The target was a SLOG family protein from Bifidobacterium.

Target sequence: MSDFRIIVTGGRTRSSAQDYIQLLDAFTRETDARYPGMRQLPVTIVQGGCPDGMDDWARVLAEECACKCETFLADWKKHGRAAGPIRNQAMADAGADLCLAFPSAGRSLGTWDMIRRACAAGIETRIYPEAAHE

Starting nanobody (VHH), numbered sequentially along the chain: QVQLVESGGGLVQAGGSLRLSCAASGFTFSDAVIAWYRQAPGKEREWVAAIDLRDGTRRYADSVKGRFTISRDNAKNTVYLQMNSLKPEDTAVYYCNVFDFQGGIPLGKYWGQGTQVTVSA

Predicted complex (target, then binder):
């Protein structure tokens, strides 16, 4: 029996406590619906390895929930500017059951790119925009 | 206003072929991801194929690889699903789905009303 795989993608500046609460709420809504009352979730959280922002929050969430966590690192040295898109494509190619996306207000190129690749691969995608400050 | 109209469904014998069309309006055709989904009675909606209109990349579910081909006609704002070697298991309502993007920004997801495909033994 394979885990339910959830891609978490989002802006590198979405690092507030409110951002984590939004992630947790989205995650628990999905996992409670699928695994009501289960103490140990058969879930793998998949994220892009950025040291900050939603990737970091996704790793924190996985630790807090005792879920498996897969990290897809971008190889900037090898691929330069193409490293992000290549990493995002690898995440889509590995497959997932759900993508939870948290783009930053304004520009969120990496998150937008991941959303597009997830959609093109048939991965159900839910988008949680950052509240615009201005 | 985004509008999607599917056509080309019908009754066909196993082994036969059908070509579905999805005529689209109200969005930037060259910057969208268009997909076909299907739903058989009593089952969940299933992703079938997608085309990323920005770069032409096409993806298929394993169950249809080698039998189905997604394509486009930009002049007509239309995406096609060519379905060959049809099996009774392909019987479903087929839906066109658009994920609309502009400048890379995801704007929204839209569905057509569906077209019935029935494959008889």
């Amino acid at each position: 029996m394979s885990d339910f795989r959830i891609i978490v993608t989002g802006g590198r500046t979405r690092s507030s406590a409110q951002d984590y609460i939004q992630l947790l709420d989205a995650f628990t809504r999905e996992t409670d619906a699928r695994y009501p009352g289960m103490r140990q979730l058969p879930v793998t959280i998949v994220q892009g390895g950025c040291p900050d922002g939603m990737d970091d929050w996704a790793r924190v969430l996985a630790e807090e929930c005792a879920c498996k966590c897969e990290t897809f690192l971008a190889d900037w040295k090898k691929h330069g500017r193409a490293a992000g898109p290549i990493r995002n494509q690898a995440m889509a190619d590995a497959g997932a059951d759900l993508c939870l996306a948290f783009p930053s207000a304004g520009r969120s190129l990496g998150t937008w790119d991941m959303i597009r690749r997830a959609c093109a691969a048939g991965i159900e995608t839910r988008i949680y925009p950052e509240a615009a400050h201005e | 206003q985004v509008q999607l109209v599917e056509s080309g469904g019908g009754l066909v014998q196993a082994g036969g072929s059908l070509r579905l069309s999805c005529a689209a309006s109200g969005f930037t055709f060259s910057d969208a991801v268009i997909a076909w989904y299907r739903q058989a009675p009593g089952k969940e909606r299933e992703w079938v194929a997608a085309i990323d209109l920005r770069d032409g990349t096409r993806r298929y579910a394993d169950s249809v690889k080698g039998r189905f081909t997604i394509s486009r006609d930009n002049a007509k704002n239309t995406v096609y699903l060519q379905m060959n070697s049809l099996k009774p298991e392909d019987t479903a309502v087929y839906y066109c789905n658009v994920f609309d993007f502009q400048g890379g920004i995801p704007l929204g997801k839209y569905w057509g009303q569906g077209t019935q495909v029935t494959v008889s033994a």

All structures and outcomes described here were computed, so they reflect predictions and not binding measurements.

## Step 1: G104L

The mutation G104L, in the binder's CDR3, caused a large decrease in predicted affinity relative to the starting design. G104 had only grazed target W112, and with leucine in its place the nanobody could not be positioned confidently on the target. So faint a contact did not explain the loss. Glycine permits backbone shapes that other residues strain to adopt, and the loop may have needed one of them.

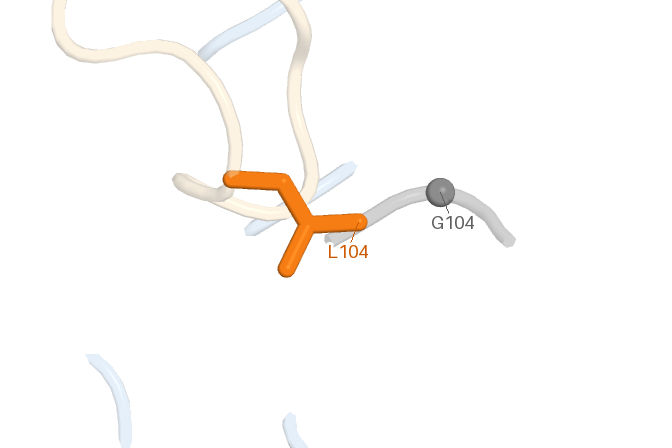
G104L overlaid on the starting pose, with the old residue in gray and the new in orange; target residues, blue in close-ups, are too distant to appear here. Dashes in these pictures mark polar contacts in a single prediction; only those that persist from model to model count as bonds in the text.

## Step 2: G104K

Placing lysine at the same binder position, G104K, was predicted to be strongly deleterious. Where glycine had brushed target W112, the variant gave no reliable bound arrangement. A hydrophobic side chain and a charged one had now fared alike, which suggested that the difficulty lay in added bulk or backbone geometry more than in polarity.

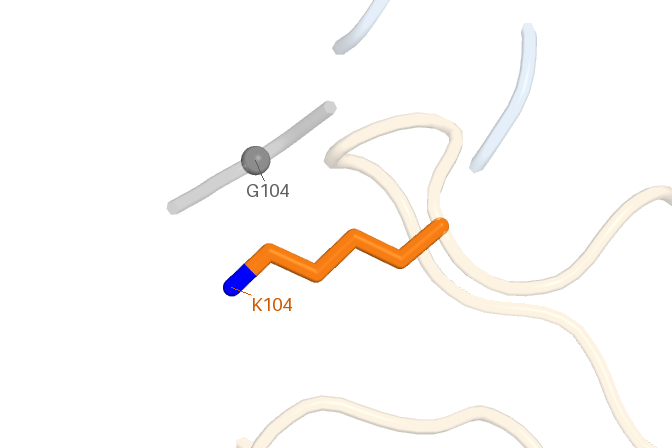
G104K overlaid on the starting pose, with no target residue near enough to draw.

## Step 3: F99S

Predicted affinity decreased sharply with F99S in the binder's CDR3. The phenylalanine ring had rested against target I115, C119 and I127, a nonpolar patch spanning a helix and a strand. The serine variant yielded no trustworthy complex. Being short and polar, serine probably could neither reach across this patch nor shield it from water.

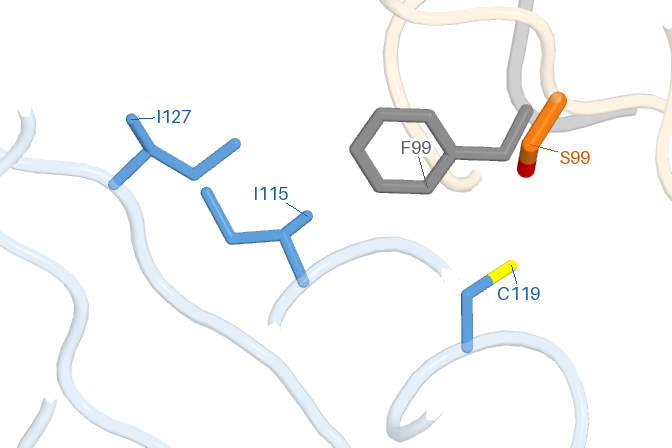
F99S beside target I115, C119 and I127.

## Step 4: F99Y and F101S

The CDR3 mutations F99Y and F101S together produced a large decrease in predicted affinity. Binder F99 had covered target I115, C119 and I127, while binder F101 had lain against target I115 and R116. The variant's placement was too uncertain to assign new contacts. Tyrosine kept a ring and added a hydroxyl, whereas serine removed a ring altogether. The latter was the more drastic chemical change, but this step could not separate their effects.

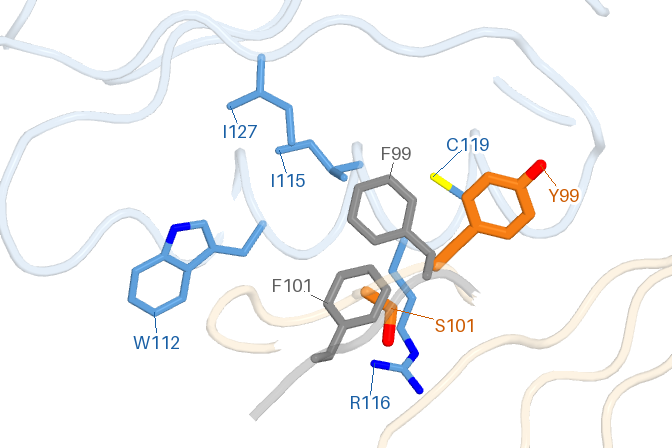
F99Y and F101S overlaid on the starting pose, with target W112, I115, R116, C119 and I127.

## Step 5: F99G and I105T

Combining F99G with I105T, both in CDR3, was predicted to be highly deleterious. Binder F99 had occupied the patch around target C119, and binder I105 had leaned on target W112. No dependable pose emerged afterward. Both mutations stripped away nonpolar surface, and glycine may also have loosened the loop. Since shrinking position 99 alone had already been costly, the result said little about threonine at 105.

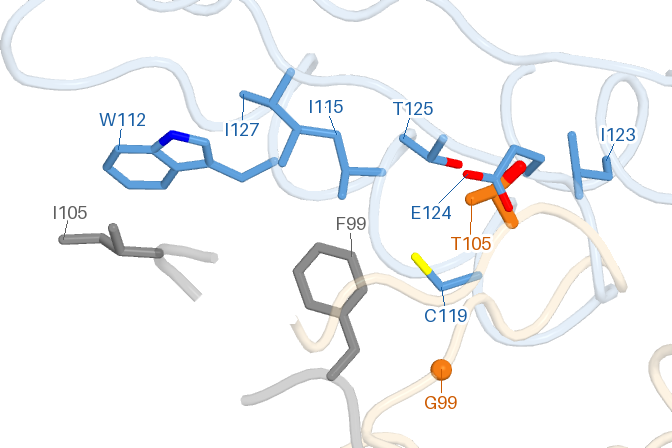
F99G and I105T overlaid on the starting pose, with target residues including W112, I115, C119 and I127.

## Step 6: V33I

With V33I in the binder's CDR1, predicted affinity decreased steeply. V33 had sat against R116 and A120, a turn apart on a target helix, and the isoleucine variant could not be placed with confidence. Isoleucine shares valine's branched, nonpolar character and is just one carbon larger. The likely lesson was that this spot had little spare room, so that even a conservative mutation could crowd the helix.

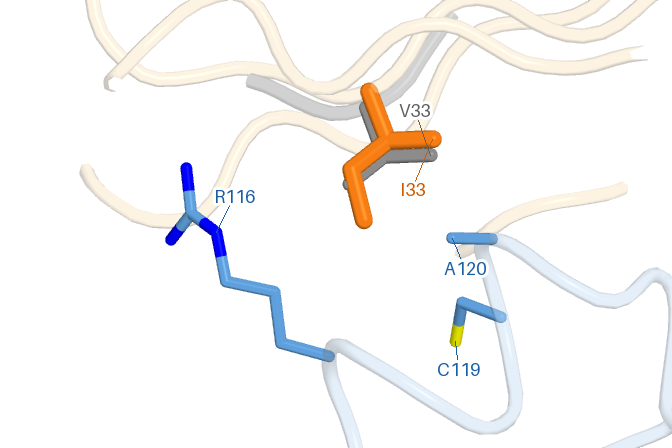
V33I with target R116, C119 and A120.

## Step 7: D31Q and F101A

This step paired D31Q in CDR1 with F101A in CDR3, and predicted affinity decreased greatly. Binder D31 had held target R116 through a salt bridge and a backbone hydrogen bond, while binder F101 had pressed against the same arginine and target I115. The variant had no well-defined binding mode. Glutamine removed the negative charge and alanine removed the ring, so either change, or both, could have undermined the grip on R116.

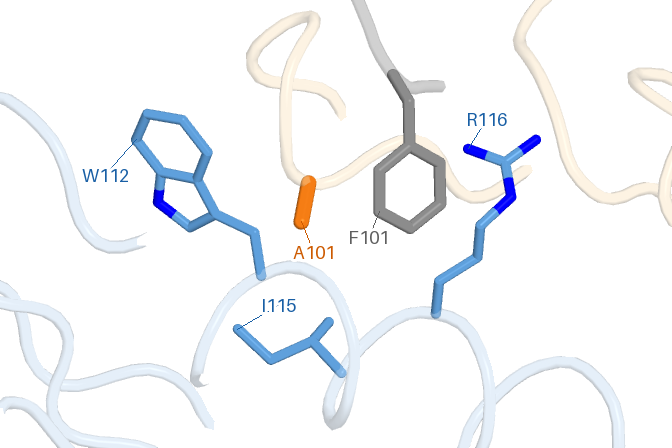
F101A overlaid on the starting pose, with target W112, I115 and R116.

## Step 8: F101P and P106V

The CDR3 pair F101P and P106V was predicted to be severely deleterious. Binder F101 had contacted target I115 and R116, and binder P106 had nestled among target W112, I115 and I127. No convincing complex was obtained for the variant. Proline restricts the backbone, so introducing one while removing another may have reshaped the loop, in addition to the loss of an aromatic ring.

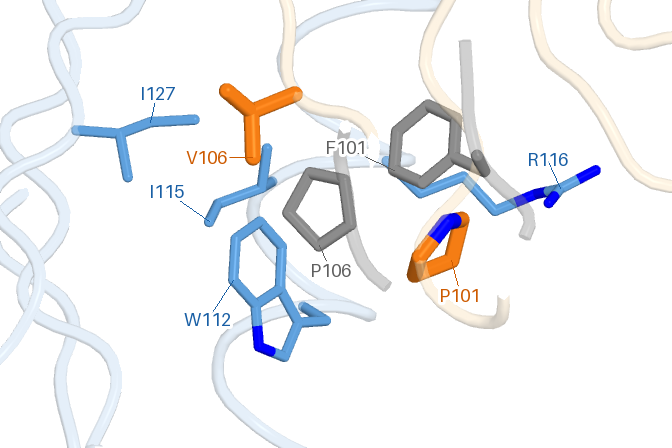
F101P and P106V among target W112, I115, R116 and I127.

## Step 9: F101Y and G104I

Introducing F101Y and G104I into CDR3 led to a large decrease in predicted affinity. Binder F101 had met target I115 and R116, and binder G104 had skimmed target W112, but their replacements could not be located reliably on the target. The outcome echoed the earlier substitutions of G104. It did not establish whether tyrosine at 101 would have been tolerated alone.

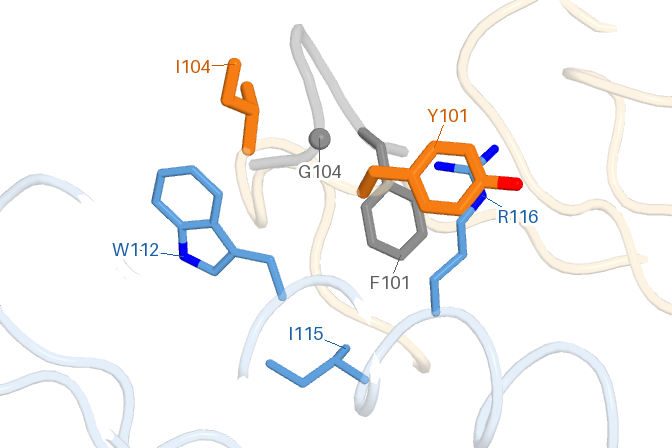
F101Y and G104I overlaid on the starting pose, with target W112, I115 and R116.

## Step 10: D31S and V33P

Predicted affinity decreased substantially when CDR1 received both D31S and V33P. Binder D31 had paired with target R116, and binder V33 had fitted against target R116 and A120. How the variant would sit on the target remained unresolved. Serine could not supply a salt bridge, and proline, which lacks a backbone hydrogen bond donor, may have distorted the end of the loop. Neither mutation was tested alone.

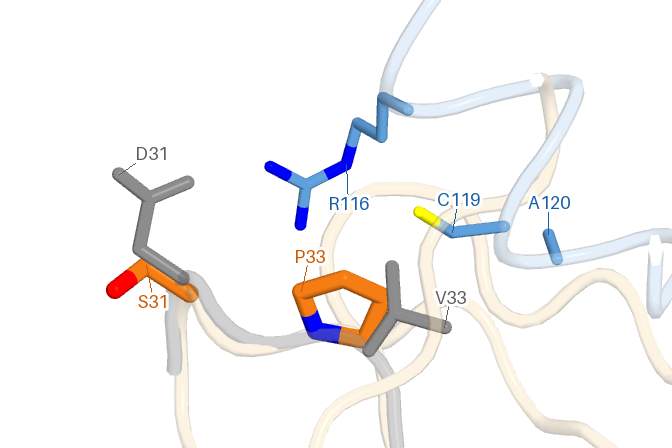
D31S and V33P overlaid on the starting pose, with target R116, C119 and A120.

## Step 11: D31E

The CDR1 mutation D31E was predicted to be about neutral, and the starting design remained the running best. Binder E31 preserved the backbone hydrogen bond to target R116 but lost the salt bridge that aspartate had made, despite carrying the same charge. This suggested that the salt bridge from position 31 was dispensable, perhaps because binder D52 also offered the arginine an acidic partner.

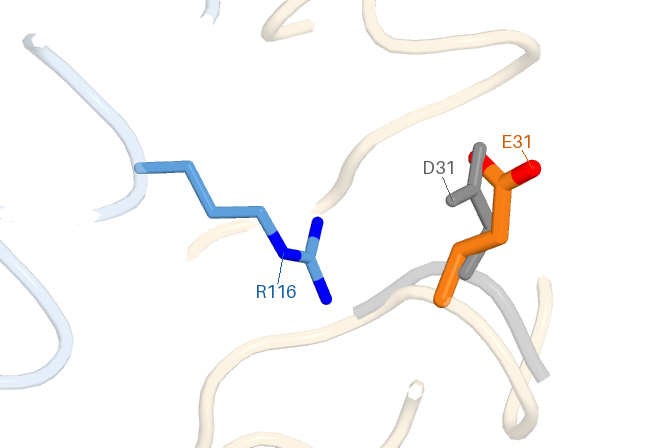
D31E next to target R116.

## Step 12: F99Y and P106M

With F99Y and P106M together in CDR3, predicted affinity increased, and both mutations were carried forward in the new running best. Binder Y99 retained contact with target C119 but gave up phenylalanine's contacts with target I115 and I127. Binder M106 touched target W112 and I127, as proline had, but no longer met I115.

Elsewhere, binder F101 also lost contact with target I115, the salt bridge from binder K109 to target E124 disappeared, and binder R54 came near the similarly charged target R117. These changes did not explain the gain. Flexible methionine may have fitted the nonpolar surface more comfortably, but neither mutation could be credited separately. Tyrosine at 99 was at least acceptable in this setting, which cast more suspicion on F101S in step 4.

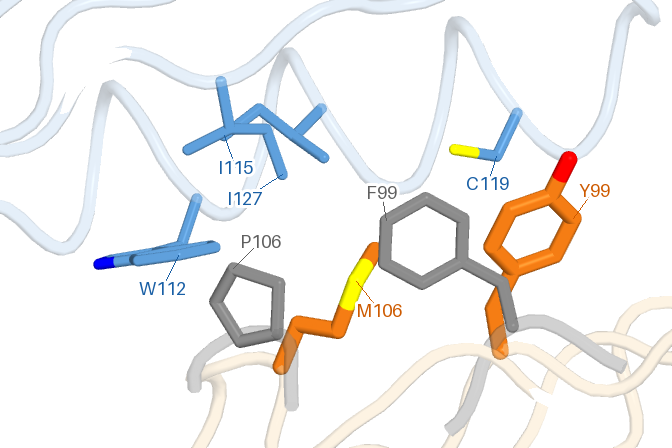
F99Y and P106M with target W112, I115, C119 and I127.

## Step 13: A50V

A50V, in the binder's CDR2, was predicted to be strongly deleterious relative to the new running best and was not kept. Valine still touched target A120, as alanine had, but binder framework residue W47 lost its contact with target A121. Binder R54 also moved away from target R117, and any relief of repulsion was evidently not enough to compensate. Two facing alanines allow a very close approach, so the branched valine may have wedged the surfaces apart.

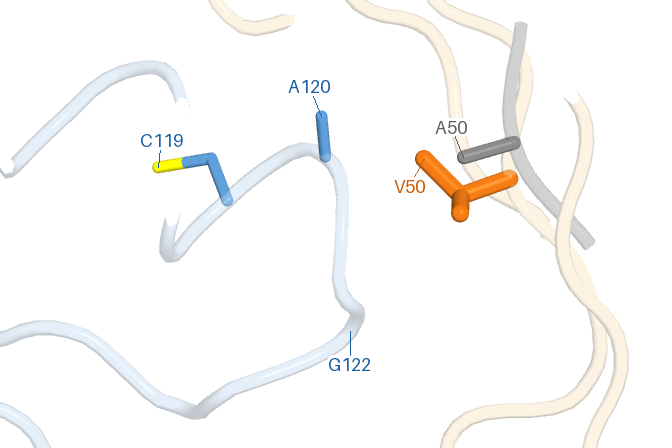
A50V with target C119, A120 and G122.

## Step 14: D52Y

The CDR2 mutation D52Y decreased predicted affinity by a wide margin, leaving the running best unchanged. Binder D52 had formed a salt bridge with target R116, and the tyrosine variant had no credible bound pose. Compared with the loss of the salt bridge from binder position 31, this hinted that D52 was the arginine's more important acidic partner. However, the bulk of the ring could have mattered as much as the missing charge.

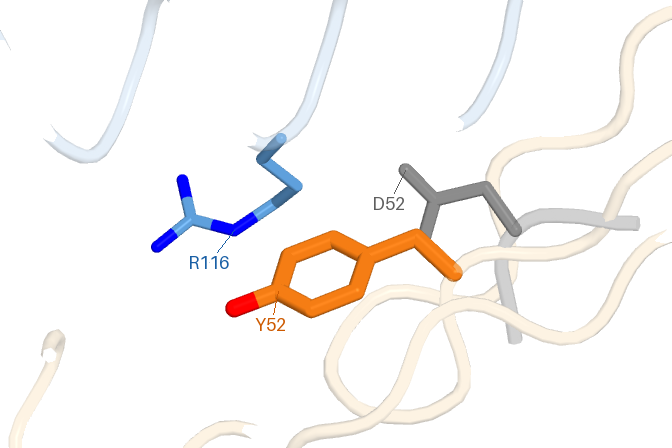
D52Y beside target R116.

## Step 15: L107V

L107V in CDR3 was predicted to be beneficial, and it joined F99Y and P106M in the running best. Neither leucine nor valine at this binder position made a persistent contact with the target. The new interaction appeared in CDR2, where binder R54 gained a salt bridge with target D113. The effect was therefore probably indirect: the shorter side chain may have altered how CDR3 settled against the rest of the nanobody, subtly adjusting its approach to the target.

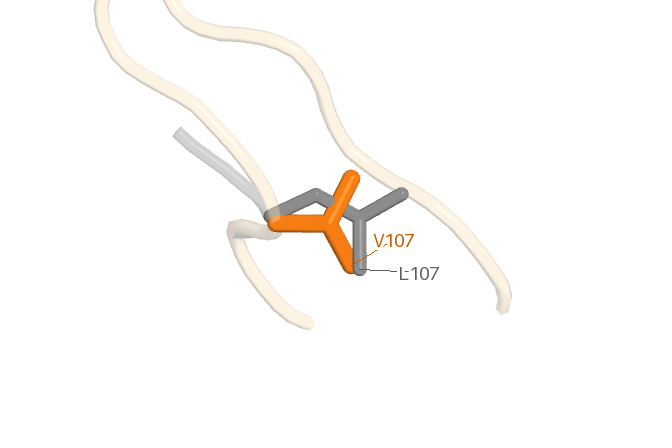
L107V, with no target residue near enough to draw.

## Step 16: Y99M

Predicted affinity was essentially unchanged by the CDR3 mutation Y99M, so the running best kept tyrosine. Methionine maintained the contact with target C119, although binder M106 no longer reached target I127. An aromatic ring thus appeared unnecessary at position 99 in this background. Taken with the serine result, this pointed to a need for enough nonpolar bulk to cover the area around target C119.

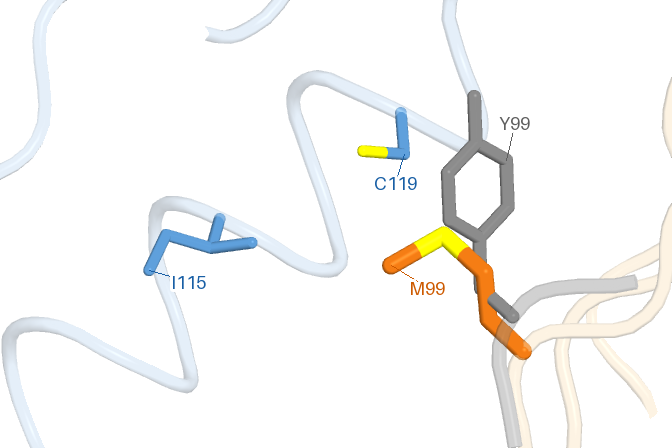
Y99M with target I115 and C119.

## Step 17: R59P and Y99W

Pairing R59P in CDR2 with Y99W in CDR3 brought a large decrease in predicted affinity, and neither mutation was retained. In the running best, binder R59 had formed a salt bridge with target D93 and lain against target A121, while binder Y99 had touched target C119.

The variant was modelled in a different pose. Binder P59 met target A17 and Q18, and binder W99 contacted target L24 and D25 and hydrogen bonded to target T28. These contacts belonged to another part of the surface and did not reinforce the original site. The lost charge, proline's backbone constraint or tryptophan's size could each have disfavored the earlier arrangement.

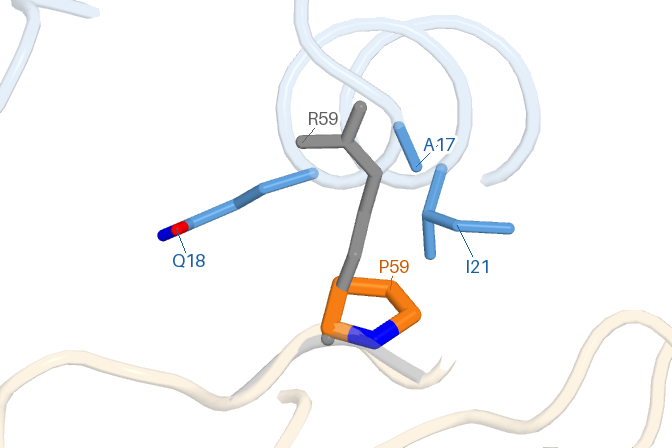
R59P, with the previous binder overlaid on the new pose and target A17, Q18 and I21 drawn.

## The final design and what the predictions favored

The best design overall came from step 15 and carried F99Y, P106M and L107V. Its predicted affinity was much higher than that of the starting nanobody, and its interface was modelled with confidence.

Final sequence: QVQLVESGGGLVQAGGSLRLSCAASGFTFSDAVIAWYRQAPGKEREWVAAIDLRDGTRRYADSVKGRFTISRDNAKNTVYLQMNSLKPEDTAVYYCNVYDFQGGIMVGKYWGQGTQVTVSA

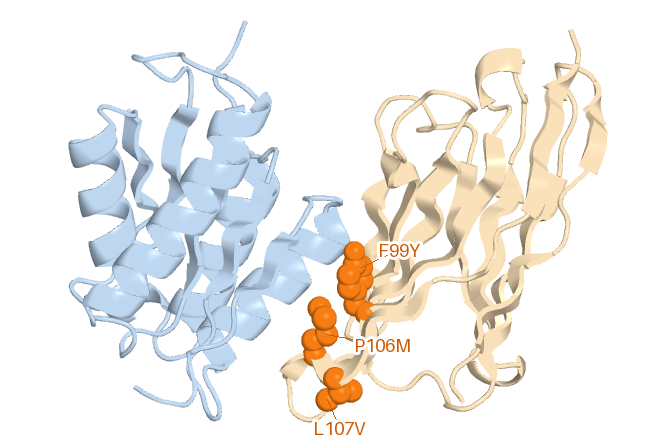
The whole final complex, with the target in pale blue, the binder in pale orange and the side chains changed by F99Y, P106M and L107V as orange spheres.

The predictions favored a binder that surrounded target R116 with both polar and nonpolar partners. Binder D31 and D52 supplied salt bridges, A32 a backbone hydrogen bond, and V33 and F101 close packing. Of the acids, D52 appeared the one to preserve, while position 31 accepted glutamate. Binder R54 and R59 added salt bridges to target D113 and D93, respectively, though neither arginine was mutated alone.

Around target A120, compact side chains were preferred. Enlarging binder V33 or A50 was predicted to be very costly, and binder W47 extended this close fit across target A121 and G122.

In CDR3, the predictions favored sizeable, largely nonpolar side chains: tyrosine or methionine at 99 against target C119, isoleucine at 105 against target R107, L109 and W112, and methionine at 106 against target W112 and I127. Glycine at binder position 104 and valine at 107 were also preferred, possibly for their influence on loop shape. The changes to avoid were a small residue at 99, bulk at 104, crowding at 33 or 50, and tyrosine in place of the acid at 52. Replacing F101 or introducing proline at the interface also looked unfavorable, although that evidence came only from paired mutations.